# Nanobody variants against a bacterial GIY-YIG domain-containing protein

Target, a bacterial GIY-YIG domain-containing protein: MTVDILRPAWVYIVECADGTLYTGWAYDPDARARRHNSGQGAKYTRSRLPVRLVYREAVPDATAARKREYALKQLSRPAKLALIANELTANET

Starting nanobody, numbered sequentially along the chain: QLQLVESGGGLVQAGGSMRLSCAASRNVGRYAMGWHRQAPGKQRELVAKIYREYTSYADSVKGRFTISRDNTKNTVYLQMNSLKVEDTAVYYCAARDPDRSEAYWGQGTQVTVSS

Predicted complex (target, then binder):
Amino acid sequence: MTVDILRPAWVYIVECADGTLYTGWAYDPDARARRHNSGQGAKYTRSRLPVRLVYREAVPDATAARKREYALKQLSRPAKLALIANELTANET
Amino acid sequence: QLQLVESGGGLVQAGGSMRLSCAASRNVGRYAMGWHRQAPGKQRELVAKIYREYTSYADSVKGRFTISRDNTKNTVYLQMNSLKVEDTAVYYCAARDPDRSEAYWGQGTQVTVSS
């Protein structure tokens, strides 16, 4: 039997022009952020352009991405900001 | 190219207060900013960080140090109260853009707490 090729996916957060945070998943988060900025993204982001990609997290596949996206969407704004900030300051030496 | 310049360090007696400033060469409102310190013979450690309204502190300084920013002046501050001899270190300002992996560091300012 052939082994299915893993297609890595990403969970991401964008910061909208009004300062709010939007969580999604994509196979290519940079391409998805550009799609948001072209107005071809989610209804939420279309009225809050431009958006800026502030968080990326690689996961093994789309199933993992949907599960992780759901978990991140449950976070409060302070918890999302902490997640973003902790990623930026993890023990640089 | 972002440049960071720390100021405000010096000699202070234990129990005293001091405020450090970190002046940025351009707007840093989008950056995560932090203060690190390095005592002689020790590894550099994160002391405080700020991103938007989120702040956090090392356990050793909680309740004594406060990080803040004034985006109109492109400046980040570290207010240090109830200083201890153990706070003696070179303090460094750092900035990181969440959209990129680039990190920027100042040259450091010496803080010496005497008993």

All structures and binding changes described here are computed predictions, not laboratory measurements.

## Ala32→Met

Ala32 in the binder's CDR1 rests against target Leu88. Replacing it with methionine is predicted to impair binding. The candidate has no reliable pose, so crowding by the longer side chain is only a possibility.

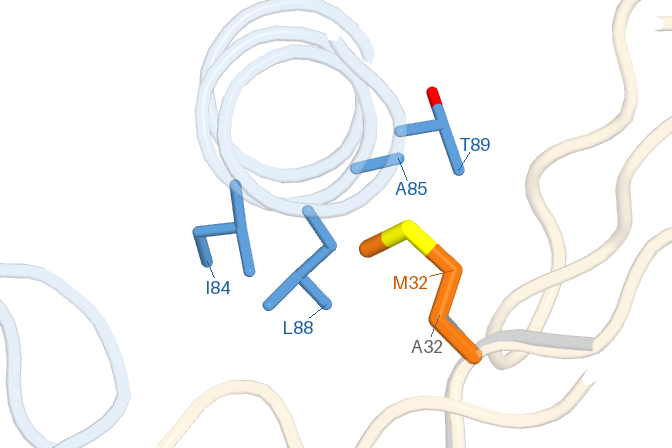
Ala32→Met overlaid on the earlier pose near target Ala85 and Leu88, with the old side chain gray, the new one orange and target residues blue. Throughout, dashed lines are the polar contacts of just the one model drawn; only those that persist from model to model count as bonds in the text.

## Arg96→Met

In CDR3, Arg96 lies against target Leu88 and forms a salt bridge with target Glu92. Predicted affinity decreases with methionine. Its contacts are uncertain, but a neutral side chain cannot keep the charge pair, which may explain the loss.

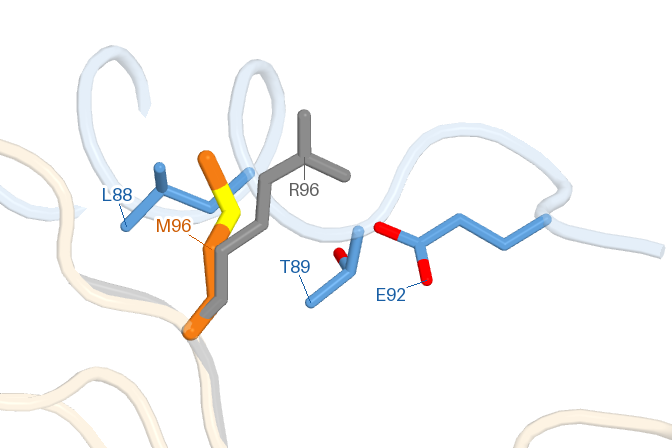
Arg96→Met overlaid on the earlier pose, beside target Leu88, Thr89 and Glu92.

## Glu53→Tyr

Glu53 in CDR2 pairs with target Arg77 and contacts target Leu81. Tyrosine here is predicted to impair binding severely. No dependable pose emerges; the likely cost is trading a complementary charge for a bulky neutral ring.

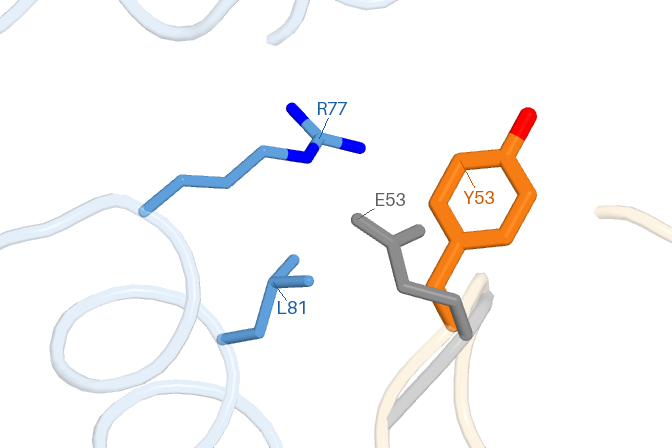
Glu53→Tyr overlaid on the earlier pose, beside target Arg77 and Leu81.

## Tyr51→Arg

The ring of CDR2 Tyr51 covers Leu81 and Ile84 on a target helix. With arginine, predicted affinity decreases sharply. The candidate cannot be placed with confidence, but a charged group is probably a poor match for this hydrophobic patch.

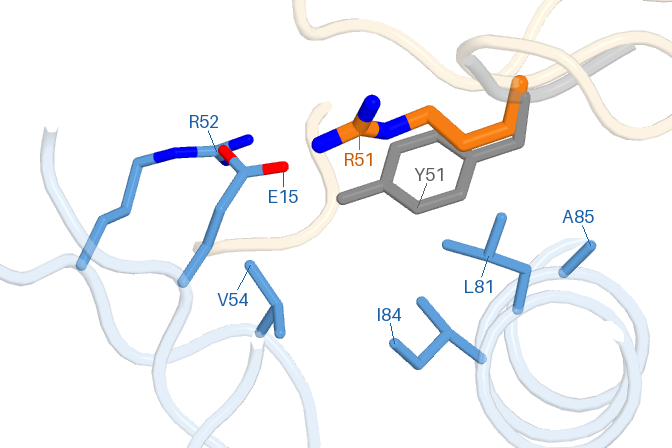
Tyr51→Arg overlaid on the earlier pose, near target Leu81, Ile84 and Ala85.

## Arg30→Glu

Arg30 in CDR1 lies against target Arg52, bringing two positive charges together. Switching to glutamate is predicted to impair binding greatly. There is no trustworthy pose, and charge alone would suggest the opposite result. Arginines can stack on one another, so their contact may be worth more than the repulsion costs.

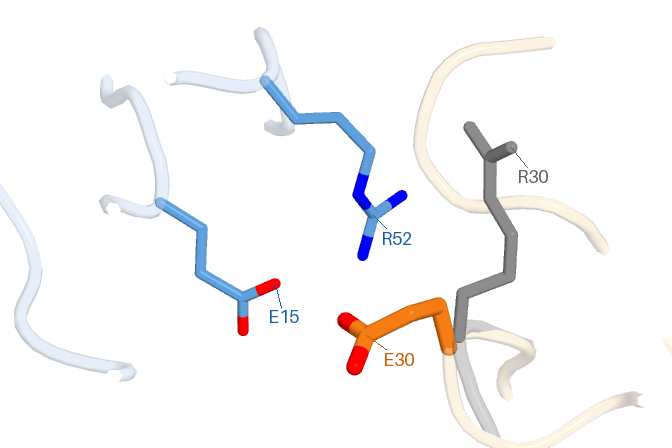
Arg30→Glu overlaid on the earlier pose, beside target Glu15 and Arg52.

## Tyr54→Ile

Tyr54 in CDR2 spans target Leu81, Ala82 and Ala85. Predicted affinity decreases with isoleucine, and the starting design remains the running best. The new pose is uncertain, though a shorter, branched side chain may cover less of the helix than the ring does.

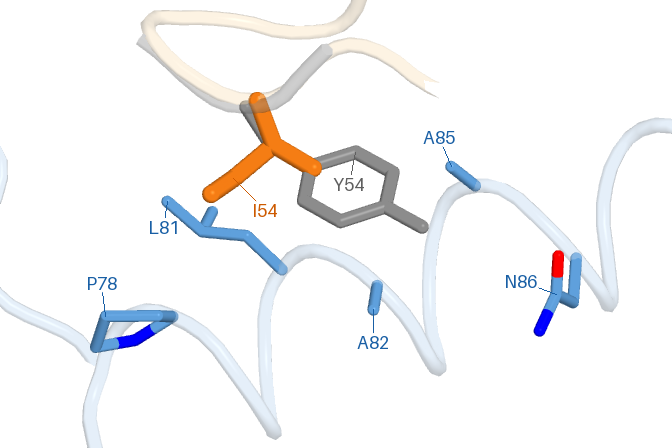
Tyr54→Ile with target Leu81, Ala82, Ala85 and Asn86.

## Asp97→Glu

Asp97 in CDR3 forms a salt bridge with target Arg52. Glutamate, one methylene longer, is predicted to improve binding greatly, and this candidate becomes the running best.

Glu97 itself only grazes target Arg52 and Leu88. Elsewhere, binder Lys49 gains contact with target Ala85, binder Arg96 hydrogen-bonds to the backbone of target Glu87, and binder Asp99 approaches the like-charged target Asp30. The benefit may therefore come from the loop settling differently, since the original salt bridge is gone.

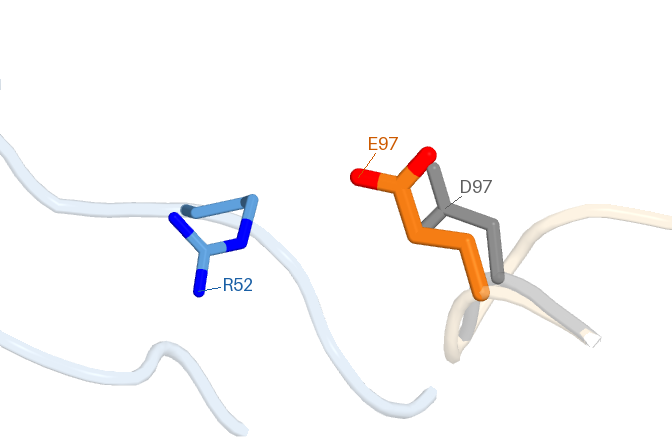
Asp97→Glu with target Arg52.

## Tyr54→Arg

With Glu97 carried forward, binder Tyr54 still lies across target Leu81, Ala82 and Ala85. Arginine brings a large decrease in predicted affinity. Its placement is unreliable, but together with the isoleucine result, this suggests that the nonpolar helix face prefers an aromatic ring.

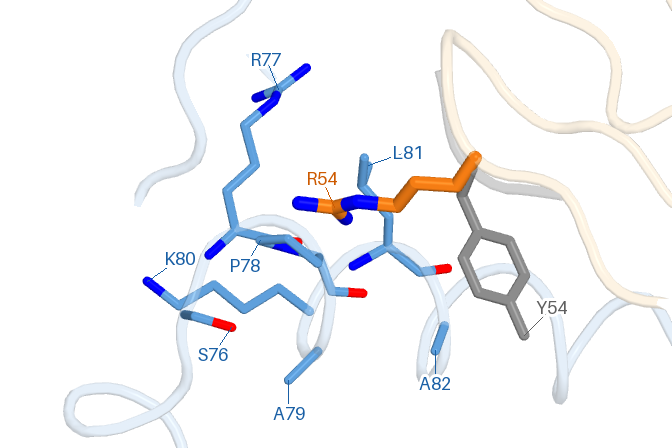
Tyr54→Arg overlaid on the earlier pose, near target Arg77, Pro78, Leu81 and Ala82.

## Ala103→Thr

Ala103 in CDR3 makes only marginal contact with target Glu92. Threonine is predicted to improve binding and joins Glu97 in the running best.

Thr103 merely brushes target Leu88. However, target Glu87 gains packing and a salt bridge with binder Arg96, plus a backbone hydrogen bond with binder Asp99, while binder Pro98 loses contact with target Leu88. An indirect effect on the shape of CDR3 seems likely.

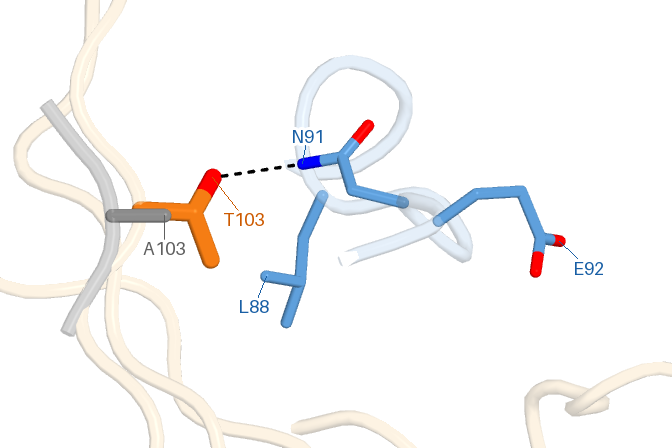
Ala103→Thr with target Leu88, Asn91 and Glu92.

## Ala32→Ile

In the running best, binder Ala32 scarcely reaches target Leu88. Predicted affinity increases with isoleucine, and the change is carried forward.

Both Ile32 and binder Tyr51 now sit against target Ala85. A compact, β-branched side chain may fill the space beside the helix better than methionine, although methionine was tried before the CDR3 changes.

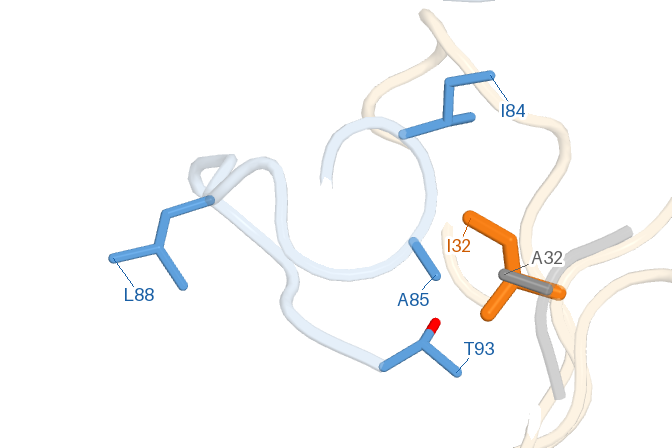
Ala32→Ile with target Ile84, Ala85 and Leu88.

## Thr103→Gln

Binder Thr103 now just skims target Asn91. Glutamine leaves predicted affinity essentially unchanged, so threonine stays. Gln103 holds no consistent contact with the target, which fits a position that acts through the loop.

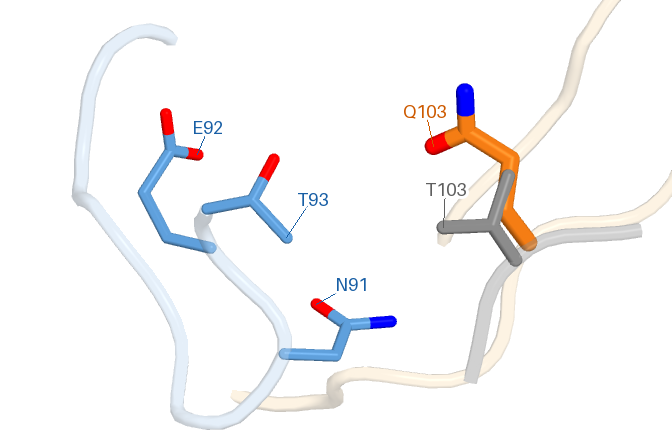
Thr103→Gln with target Asn91, Glu92 and Thr93.

## Ile32→Leu

Binder Ile32 contacts target Ala85. Its isomer leucine is predicted to impair binding.

Leu32 reaches target Ala85, Glu87 and Leu88, but the nanobody shifts. Its framework residues His36, Gln43 and Leu46 meet target Leu88, Glu92 and Ala90, respectively. Meanwhile binder Lys49 loses its hydrogen bond to target Asn86, and binder Tyr51 leaves target Ala85. Bulk farther from the backbone, which methionine also carries, may push the binder away from its more useful contacts.

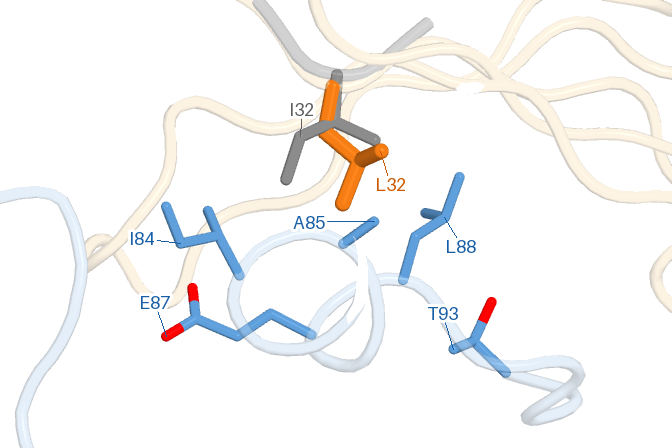
Ile32→Leu with target Ala85, Glu87 and Leu88.

## Asp99→Phe

Asp99 in CDR3 lies on Leu53, Val54 and Arg56 of a target strand, forming a salt bridge with that arginine while close to the like-charged target Glu87. With phenylalanine, predicted affinity decreases.

Phe99 keeps the strand contacts, adds target Tyr55 and makes a backbone hydrogen bond to target Glu87. Binder Arg100 is also no longer near target Arg56. These gains apparently fail to cover the combined cost of losing the salt bridge and fitting a rigid ring.

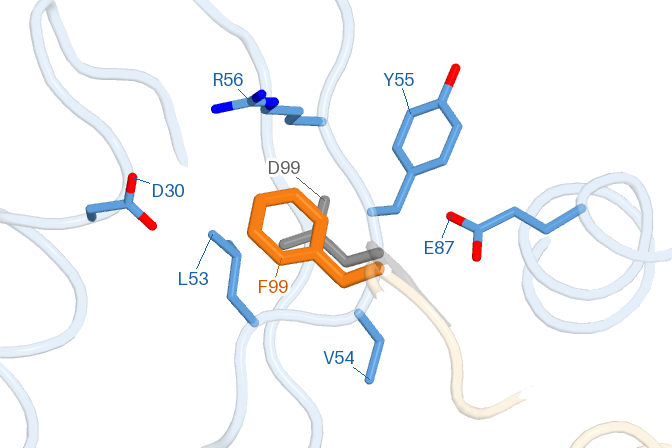
Asp99→Phe with target Leu53, Val54, Tyr55, Arg56 and Glu87.

## Asp99→Leu

This candidate puts leucine in place of the same Asp99, with its strand contacts and salt bridge to target Arg56. Predicted affinity holds about level, and the running best keeps aspartate.

Leu99 makes the same contacts as phenylalanine, binder Arg100 again parts from target Arg56, and binder Ile32 additionally reaches target Leu88. Hydrophobic contact can apparently offset the lost salt bridge, perhaps because leucine fits more easily than a ring.

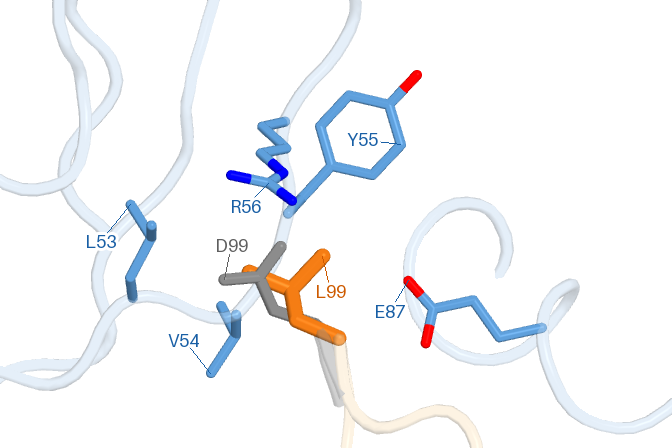
Asp99→Leu with target Leu53, Val54, Tyr55, Arg56 and Glu87.

## Tyr51→Ile

Binder Tyr51 now covers target Leu81, Ile84 and Ala85. Isoleucine is predicted to impair binding severely. The nanobody adopts a different pose, with Ile51 against target Ala58, Val59 and Pro60. Since neither arginine nor isoleucine substitutes for it, tyrosine's broad ring probably helps anchor the binder on the helix.

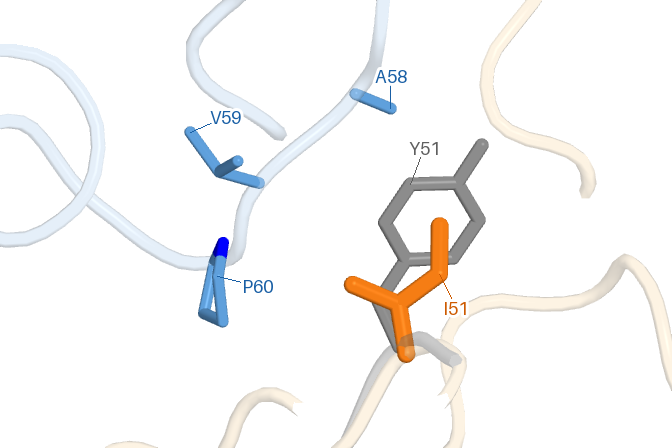
Tyr51→Ile with the old binder overlaid on the new pose, beside target Ala58, Val59 and Pro60.

## Pro98→Ile

Pro98 in CDR3 touches both Val54 on the target strand and Ile84 on the target helix. Predicted affinity decreases steeply with isoleucine.

Ile98 keeps both partners, but binder Asp99 loses its contacts with target Leu53 and Val54. A new hydrogen bond from binder Lys49 to target Thr89 and contact between binder Arg96 and target Leu88 do not compensate. Proline's constrained backbone probably holds the loop against the strand.

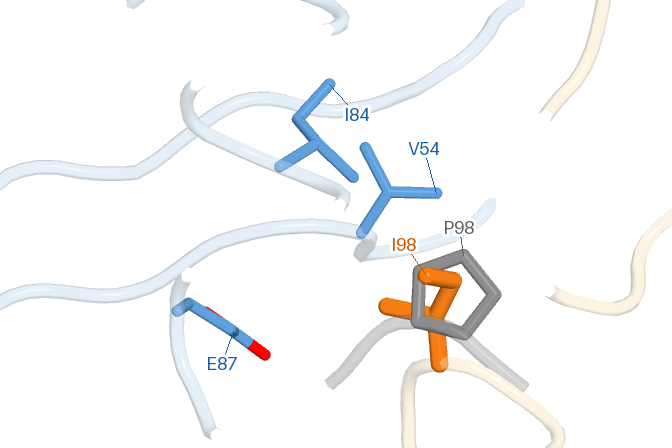
Pro98→Ile with target Val54, Ile84 and Glu87.

## Ala32→Ile + Asp97→Glu + Ala103→Thr

The best design overall carries these three changes, and its predicted affinity is far higher than that of the starting nanobody.

Final sequence: QLQLVESGGGLVQAGGSMRLSCAASRNVGRYIMGWHRQAPGKQRELVAKIYREYTSYADSVKGRFTISRDNTKNTVYLQMNSLKVEDTAVYYCAAREPDRSETYWGQGTQVTVSS

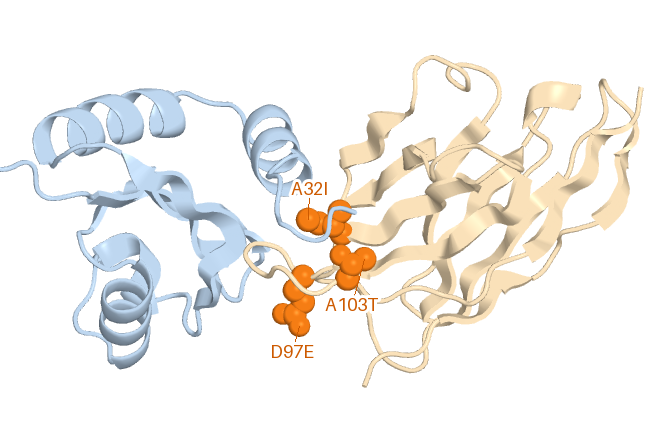
The whole final complex, with the target pale blue, the binder pale orange and the side chains of Ala32→Ile + Asp97→Glu + Ala103→Thr as orange spheres.

## What this target wants from a binder

The predictions favor aromatic cover for the target helix from Leu81 to Ala85. Binder Tyr51 and Tyr54 supply it, supported by a compact, β-branched Ile32, while binder Lys49 and Tyr54 hydrogen-bond to target Asn86. Salt bridges flank this patch, joining binder Glu53 to target Arg77 and binder Arg52, which no candidate varies, to target Glu15.

In CDR3, the predictions favor Arg96 for its polar contact with target Glu87, and Pro98 where the target's strand and helix meet. Glutamate at 97 and threonine at 103 appear to help indirectly, with glutamine about as good at 103. Position 99 accepts aspartate or leucine against the strand.

The predictions disfavor arginine or isoleucine in place of either tyrosine, methionine or leucine at 32, phenylalanine at 99, and giving up the charge at 53 or 96 or the proline at 98. They also disfavor reversing the charge of binder Arg30, despite its closeness to target Arg52. Added contacts alone are a poor guide here, since several candidates gain them and still lose predicted affinity.